Designing a minibinder against an MmpS family membrane protein

The target was an MmpS family membrane protein from Nocardioidaceae, possibly a single domain of it.

Target sequence: MKIIRLGAVLGSALAATSLLAASPATAASGSVDAIGGGARTWFGDADNIVIVSDRLGDYHGAVGWIEIKQADGSWNQRPATRIYVGAGEGSFQSIPVTVNREAADVRLVSCLQDGASGSPWNCNRKIISGS

Starting binder, 92 residues: MRLSDIDSEATFRLLARVTKRVRRERRRRGLPDDDFLFTAIPPAAAASSTPSSPVPNATAALLDADGRPIPGESALFRLSLADGRSYDLVRQ

Computed backbone of the complex, before any changes:
């Protein structure tokens, strides 16, 4: 056993191996698709980014957002302006959001929408936990 | 366009890291970081003259209109997939 010759401090070499494993990927991520599969909303807690994609070339746009569960049980929309993607299949927008509650539940919402000023329809929702 | 190219978990994680990096660079330059939006453009056969990018997975680079890397300002990002296909991401 020639571990000491590397100038490592006593015993900390074994503790150092656990440092790399001490940050398990606790960041939650997930996605939800609108009913029918024409839109997708994704959220990654590691970077606090929402991505909305338009998945079908069927003249319907995609709209999406997240909702952050508050202490009183209500849901707060982020971003304040919903993300609309109307450039056809394979288009997306990537928007930073603020999650101001540690470990808050996040609800992803994905819908179809016809035009940026339209009303969402075929919405689907999925709850993921924060870290 | 293949949905699995653009809407996979790995691609979205990559795009999130790219978004974060560009926001950080814009902050360093004193630019607003809250107007950072992309629209993906399907592959343009004439624009994909680069023979090979990184081999194993999807990557993105911040590119100018000529396809060259630039820091921060406005860009195409080129998402290069492990199978050699690519997509250009156009900043709004």
């Amino acid at each position: 056993m020639k571990i000491i010759r590397l100038g490592a401090v006593l015993g900390s070499a074994l503790a150092a191996t656990s440092l790399l494993a001490a940050s398990p990927a606790t960041a939650a991520s997930g996605s939800v698709d609108a009913i029918g599969g024409g839109a997708r909303t994704w959220f990654g807690d590691a970077d606090n980014i929402v991505i909305v994609s338009d998945r079908l070339g069927d003249y319907h746009g995609a709209v999406g957002w997240i909702e952050i569960k508050q202490a009183d049980g209500s849901w707060n929309q982020r971003p304040a302006t919903r993300i609309y993607v109307g450039a056809g299949e394979g288009s997306f927008q990537s928007i930073p959001v603020t999650v101001n509650r540690e470990a808050a539940d996040v609800r992803l919402v994905s819908c179809l929408q016809d035009g940026a000023s339209g009303s969402p329809w075929n919405c689907n929702r999925k709850i993921i936990s924060g870290s | 366009m293949r949905l699995s190219d653009i809407d996979s978990e790995a691609t979205f994680r990559l795009l999130a890291r790219v978004t974060k990096r560009v926001r950080r660079e814009r902050r360093r330059r004193g630019l607003p970081d809250d107007d950072f939006l992309f629209t993906a453009i399907p592959p343009a056969a004439a624009a994909s003259s680069t023979p090979s990018s990184p081999v194993p997975n999807a990557t993105a680079a911040l590119l100018d209109a000529d396809g060259r890397p630039i820091p921060g300002e406005s860009a195409l990002f080129r998402l290069s997939l492990a199978d050699g296909r690519s997509y250009d991401l156009v900043r709004q």

The target's site lay mostly on β-strands, with exposed Trp42, Ile49, Ile51 and Phe92, the charged Arg40, Asp47 and Arg55, and a run from Gly90 to Pro96. The binder met it mainly through its first helix and nearby loops.

All structures and outcomes here were computed, not measured. Each mutant was made from, and compared with, the best design so far, called the reference. Residues belong to the binder unless assigned to the target.

Mutant 1 carried Leu3→Val/Phe36→Leu/Phe38→Val. Leu3 had rested on target Arg55 and Glu89 and Phe38 on target Phe92, while Phe36 grazed target Ser94. The mutant came out behind in the prediction. The binder shifted, Val3 lost steady contact, and Val38 and Leu15 no longer packed on target Phe92. The smaller side chains probably covered the surface less well.

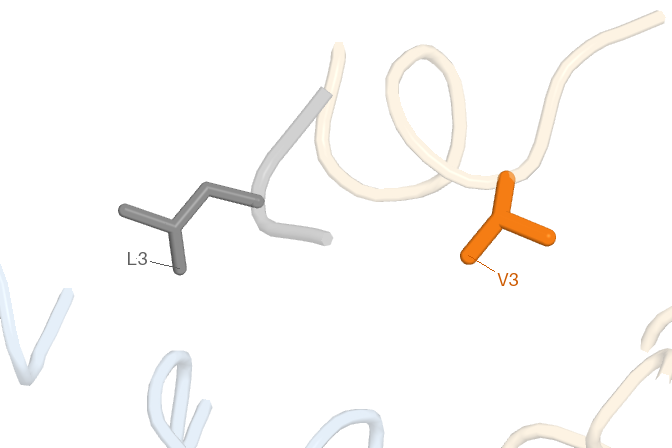
Leu3→Val, with the old binder overlaid on the new pose and no target residue near enough to draw; close-ups show old side chains gray, new ones orange and target residues blue. These views use one predicted model apiece and draw its polar contacts as dashes; only those that persist from model to model count as bonds in the text.

Mutant 2 combined Phe12→Trp/Arg13→Leu/Thr19→Leu/Thr39→Tyr. Phe12 had lain against target Arg40, Trp42 and Ile51. Arg13 and Thr19 had hydrogen-bonded to target Ser29 and Ser94, respectively, and Thr39 had brushed target Ser91. The calculation disfavored this mutant and gave no reliable placement. Leucine cannot make those side-chain hydrogen bonds, and tryptophan may have crowded the helix face, but the causes could not be separated.

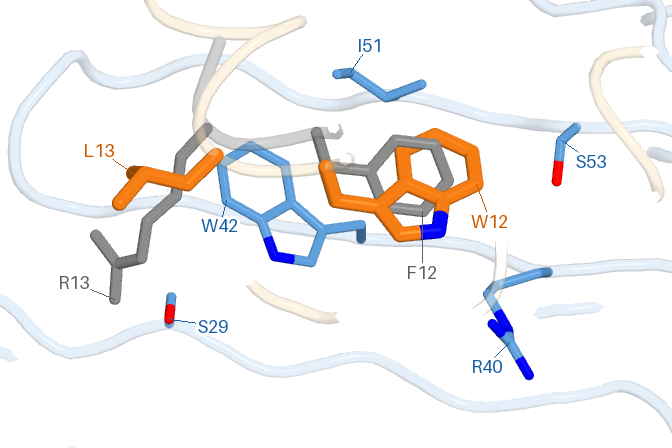
Phe12→Trp and Arg13→Leu, overlaid on the earlier pose, with target Ser29, Arg40, Trp42, Ile51 and Ser53.

Mutant 3 introduced Ser8→Asp/Val22→Leu/Asp35→Gly/Asp88→Asn, at positions that had no steady contact with the target. Predicted binding was improved, and this became the reference. Gly35 lightly touched target residues 93–95, Leu37 gained a backbone hydrogen bond to target Gln93, and Ala40 and Phe77 settled on target Gly90 and Phe92, respectively. Glycine's flexibility may have let the loop lie along the target strand, although no edit was tested alone.

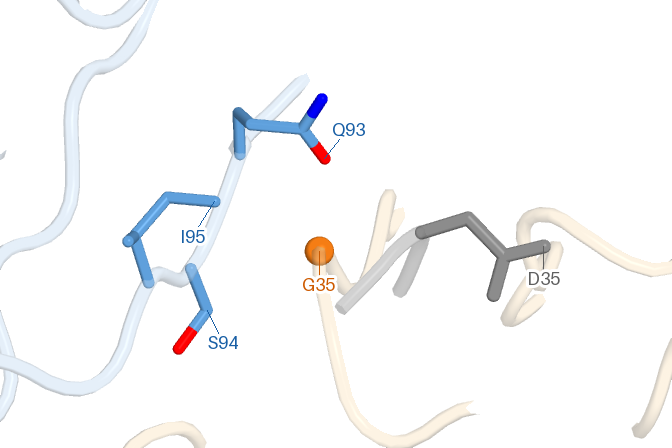
Asp35→Gly, with the old binder overlaid on the new pose, beside target Gln93, Ser94 and Ile95.

Mutant 4 carried Asp7→Val/Arg23→His/Phe36→Tyr/Phe38→Val. Asp7 had formed a salt bridge with target Arg55 and a backbone hydrogen bond to target Arg40, and Arg23 had lain on target Pro96. Phe36 and Phe38 had paired, backbone to backbone, with target Ser94 and Phe92. The modelled interaction got weaker. The new residues at 23, 36 and 38 kept those contacts, but Val7 only grazed target Arg40, and the backbone bonds of Leu37 and Ala40 disappeared. Removing a polar group beside two arginines was a plausible cost.

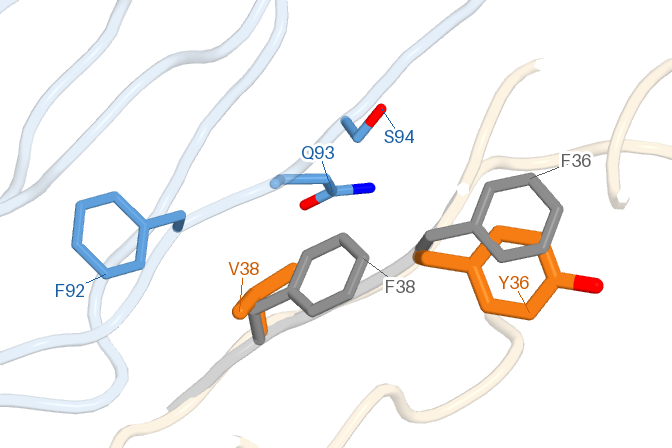
Phe38→Val and Phe36→Tyr beside target Phe92, Gln93 and Ser94.

Mutant 5 combined Ile6→Glu/Phe12→Tyr/Gly35→Asp/Phe38→Arg. Ile6 had brushed target Phe92, and Phe12 had packed on target Arg40, Trp42, Ile51 and Phe92. Gly35 and Phe38 had lain along the target strand. Predicted binding was greatly reduced. The binder moved, Tyr12 lost target Phe92, and Arg38 leaned on target Gln93. Backbone bonds from residues 36, 37, 38 and 40 were gone, so the loss of strand pairing probably mattered.

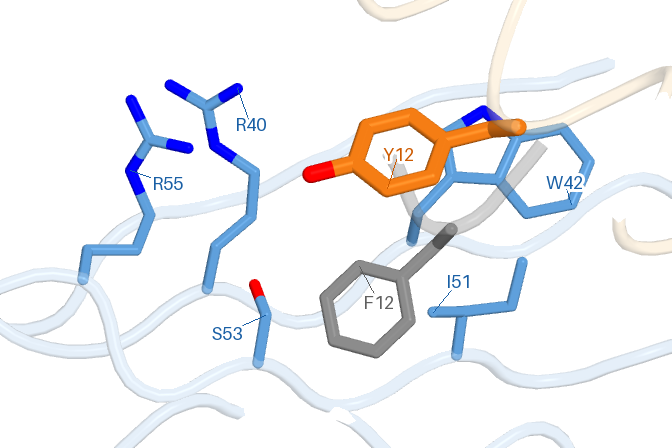
Phe12→Tyr, with the old binder overlaid on the new pose, among target Arg40, Trp42, Ile51, Ser53 and Arg55.

Mutant 6 introduced Leu3→Gln/Asp7→Asn/Asp33→Arg/Leu37→Arg. Leu3 had packed on target Glu89, Asp7 had engaged target Arg40 and Arg55, Asp33 had grazed target Pro96, and Leu37 had bonded to target Gln93. Predicted binding was essentially unchanged, and the reference stayed. Gln3 and Arg33 made no steady contact. Asn7 gave up the salt bridge but kept the backbone bond and added a hydrogen bond to target Ser53, while Arg37 bonded to target Ser91. Gains and losses apparently balanced.

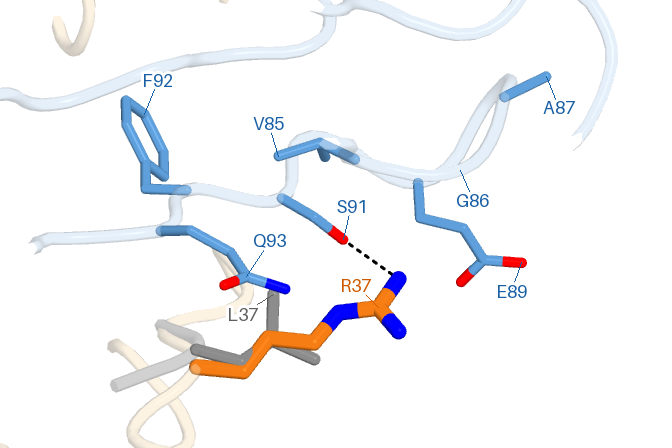
Leu37→Arg near target Glu89, Ser91, Phe92 and Gln93.

Mutant 7 had the single edit Glu9→Asp. Glu9 had hydrogen-bonded to target Ser29 and Trp42. The calculation favored neither design, so the edit was not retained. Asp9 made the same bonds, suggesting that a carboxylate could reach both partners from a shorter side chain.

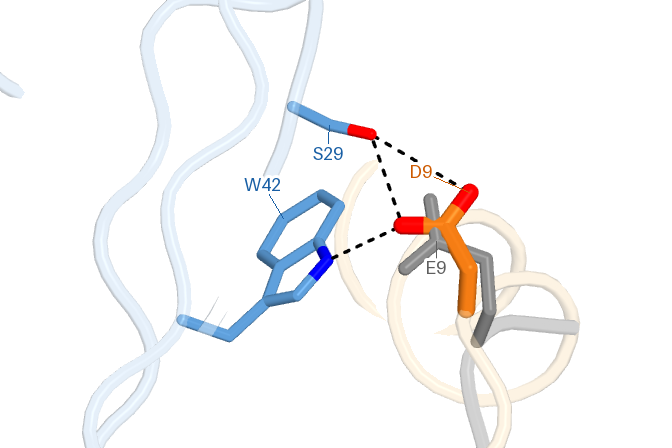
Glu9→Asp with target Ser29 and Trp42.

Mutant 8 carried Glu9→Asp/Pro42→Thr/Pro43→Val. Glu9 had bonded to target Ser29 and Trp42, whereas neither proline had made steady contact. This mutant fell behind the reference in the prediction. Asp9 kept its bonds and Thr42 and Val43 found no partner. Phe38 gained packing on target Phe92, but Leu37 lost its bond to target Gln93. Since Asp9 alone had been neutral, the proline replacements were the likelier cause.

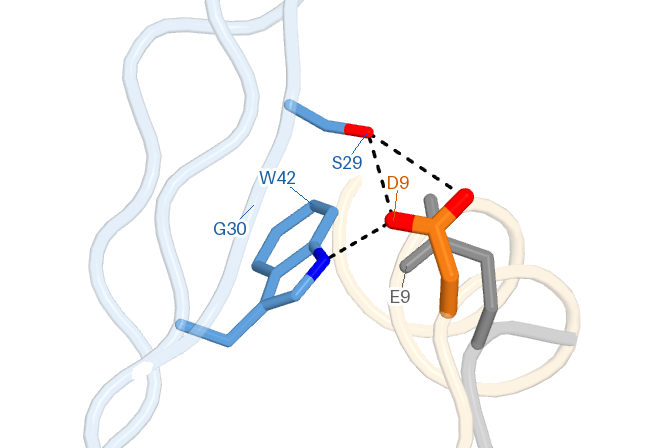
Glu9→Asp with target Ser29, Gly30 and Trp42.

Mutant 9 combined Phe38→Arg/Pro42→Thr/Pro43→Val. Phe38 had paired with the backbone of target Phe92 and packed on target Ser94, while the prolines had no steady partners. The modelled interaction got stronger, making this the new reference. The strand pairing slid by three residues, so that Thr39 now paired with target Ser94 and Val43 with target Gly90. Val43 also packed on target Phe92, and Arg38 hydrogen-bonded to target Gln93 and lay against target Ile95. On the helix, Arg13 took over from Lys20 in a salt bridge with target Asp47. Proline has no backbone NH to donate, so its removal may have permitted a new alignment that Arg38 then stabilized. The edits seemed interdependent, since each had appeared in a disfavored mutant (5 or 8).

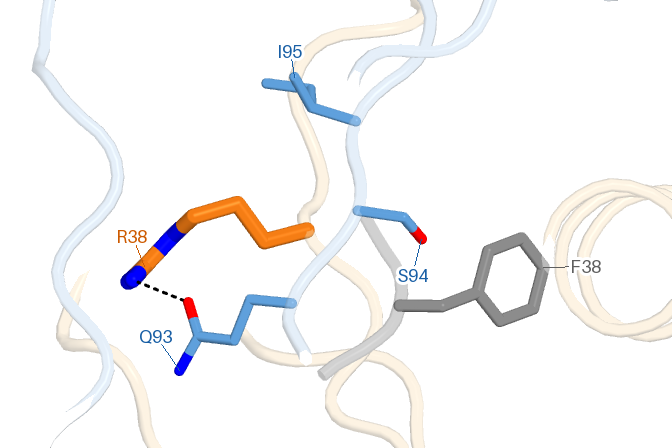
Phe38→Arg, with the old binder overlaid on the new pose, beside target Gln93, Ser94 and Ile95.

Mutant 10 introduced Leu15→Met/Arg23→Trp/Thr39→Val/Asn88→Ile. Leu15 had packed on target Phe92 and Arg23 on target Pro96. Thr39 had paired with target Ser94, and Asn88 had no steady contact. The calculation strongly disfavored the mutant. Met15 and Trp23 kept their packing, and Met15 also reached target Ile51, but the binder shifted and Val39 lost the backbone pairing. The extra nonpolar contact apparently could not make up for a displaced strand.

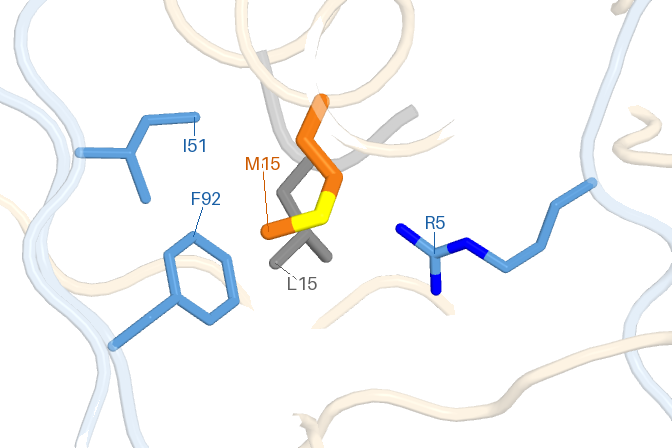
Leu15→Met with target Arg5, Ile51 and Phe92.

Mutant 11 carried Arg21→Phe/Leu37→Ile/Ser53→Trp. Of the old residues, only Leu37 had touched the target, lightly, at residues 94–96. The mutant came out far behind in the prediction. None of the new side chains made steady contact, yet Arg38 lost its bond to target Gln93 and Val43 lost its hold on target Gly90 and Phe92. The effect was presumably indirect, perhaps through a change in the binder's conformation.

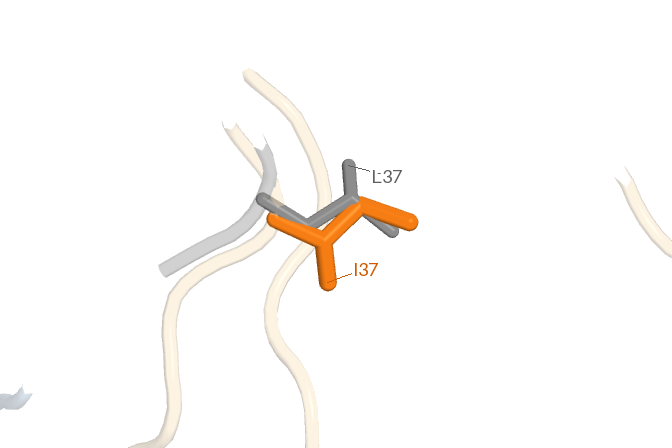
Leu37→Ile, with no target residue near enough to draw.

Mutant 12 had the single edit Arg38→Leu. Arg38 had hydrogen-bonded to target Gln93 and packed on target Ile95. Predicted binding was sharply reduced, and the complex could not be modelled with confidence. Leucine offers nonpolar surface but is shorter and cannot form a side-chain hydrogen bond, so this strand alignment probably depended on arginine's reach and polar tip.

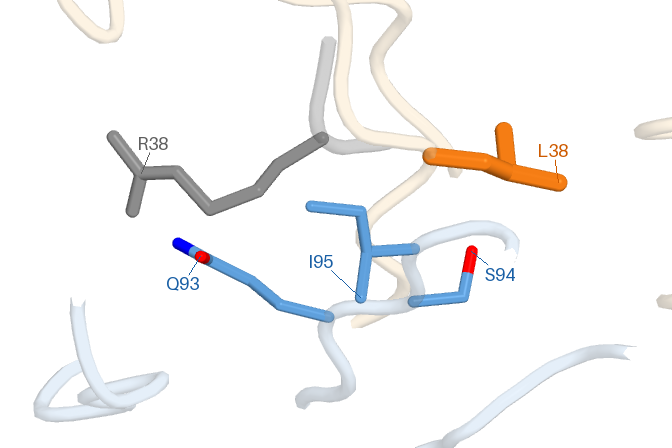
Arg38→Leu, overlaid on the earlier pose, beside target Gln93, Ser94 and Ile95.

Mutant 13 combined Arg2→Pro/Arg38→Gln/Ile41→Leu. Arg2 had no steady contact, Arg38 had engaged target Gln93 and Ile95, and Ile41 had paired with the backbone of target Phe92. The modelled interaction got much weaker. Gln38 still bonded to target Gln93 but no longer packed on target Ile95. The binder moved, and residues 39, 41 and 43 all lost their pairing. Glutamine's shorter reach or leucine's lower preference for strands may have been responsible.

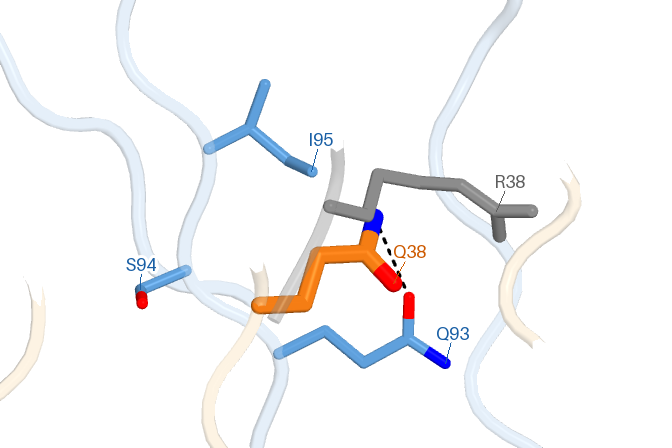
Arg38→Gln beside target Gln93, Ser94 and Ile95.

Mutant 14 applied Glu9→Asp alone to the current reference, in which Glu9 had bonded to target Ser29 and Trp42 and also packed on the latter. The calculation favored the mutant, which became the reference. Asp9 kept both bonds and gave up the packing, so the contacts did not explain the gain. A shorter side chain may cost less to hold in place, but the neutral result of mutant 7 suggested that any benefit depended on the rest of the design.

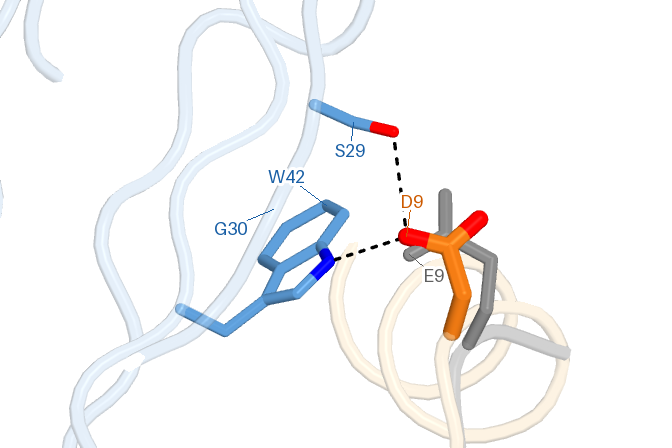
Glu9→Asp with target Ser29, Gly30 and Trp42.

Mutant 15 had the single edit Ser74→Ile, in the binder's third strand, where serine had made no steady target contact. Predicted binding was greatly reduced. Ile74 made none either, but the interface rearranged. Leu3 left target Glu89 and Arg38 left target Ile95, while Phe36 and Leu37 gained contacts along the target strand. The bulkier residue may have disturbed the binder's fold, though the contacts did not account for so large a loss.

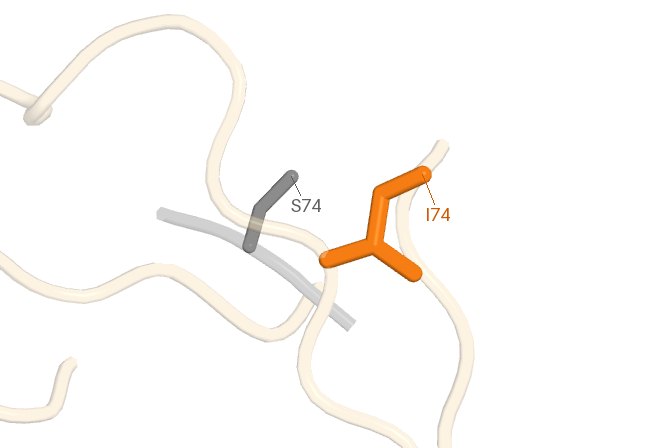
Ser74→Ile, with the old binder overlaid on the new pose and no target residue near enough to draw.

Mutant 16 carried Ser4→Asp/Phe12→Val/Gly35→Leu/Phe36→Leu. Phe12 had packed among target Arg40, Trp42, Ile51, Ser53 and Phe92. Ser4 had grazed target Arg55 and Glu89, and Gly35 and Phe36 had brushed target Ile95. These edits were expected to reduce affinity severely, and no dependable pose emerged. Valine probably could not fill the space left by the phenyl ring, although the loop edits may have contributed.

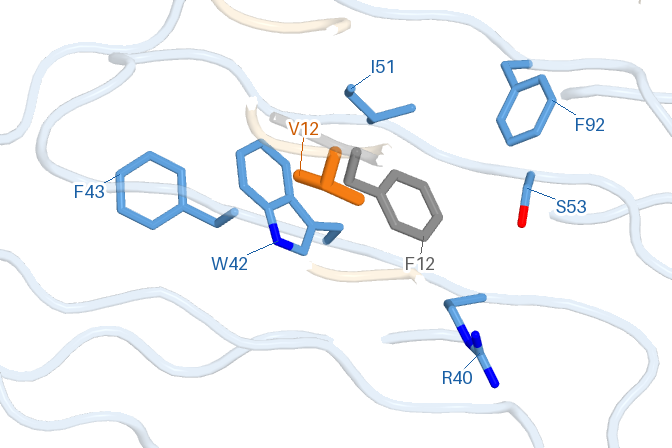
Phe12→Val, overlaid on the earlier pose, among target Arg40, Trp42, Phe43, Ile51, Ser53 and Phe92.

Mutant 14 was the best design overall. It carried Ser8→Asp/Glu9→Asp/Val22→Leu/Asp35→Gly/Phe38→Arg/Pro42→Thr/Pro43→Val and came out far ahead of the starting binder in the prediction, with a confidently modelled interface.

Final sequence: MRLSDIDDDATFRLLARVTKRLRRERRRRGLPDDGFLRTAITVAAAASSTPSSPVPNATAALLDADGRPIPGESALFRLSLADGRSYNLVRQ

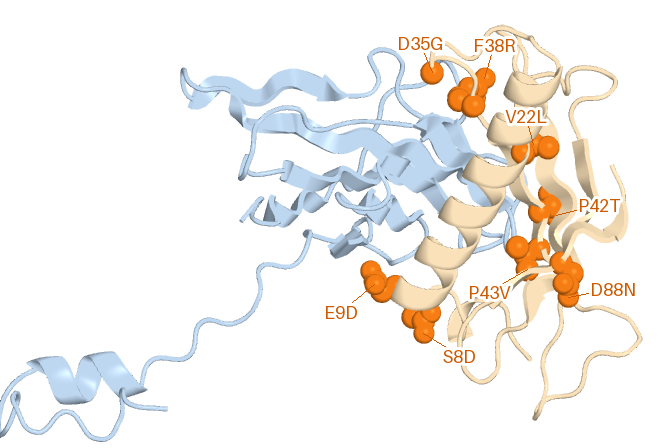
The final complex, with the target pale blue, the binder pale orange and side chains that differ from the start as orange spheres.

For this target, the predictions favored a helix across the exposed nonpolar face, together with a strand paired along its side. On the helix, they favored phenylalanine at position 12, among target Trp42, Ile51 and Phe92, flanked by nonpolar Leu15 and Ala16. Polar residues surrounded this core: Asp9 for target Ser29 and Trp42, Arg13 and Lys20 for target Asp47, and Thr19 for target Ser94. Aspartate, or possibly asparagine, suited loop position 7 beside target Arg40 and Arg55.

In the strand, the predictions favored Thr39, Ile41 and Val43 pairing with target Ser94, Phe92 and Gly90, with the long, polar Arg38 reaching target Gln93 and Ile95. They disfavored leucine at 38 and isoleucine at 74, each tested alone. Every mutant that replaced Phe12 or put a larger residue in place of Gly35 was also disfavored, though always with other edits present. The calculations thus argued against disturbing the aromatic core or the strand pairing, and against assuming that positions outside the interface could freely take bulky nonpolar side chains.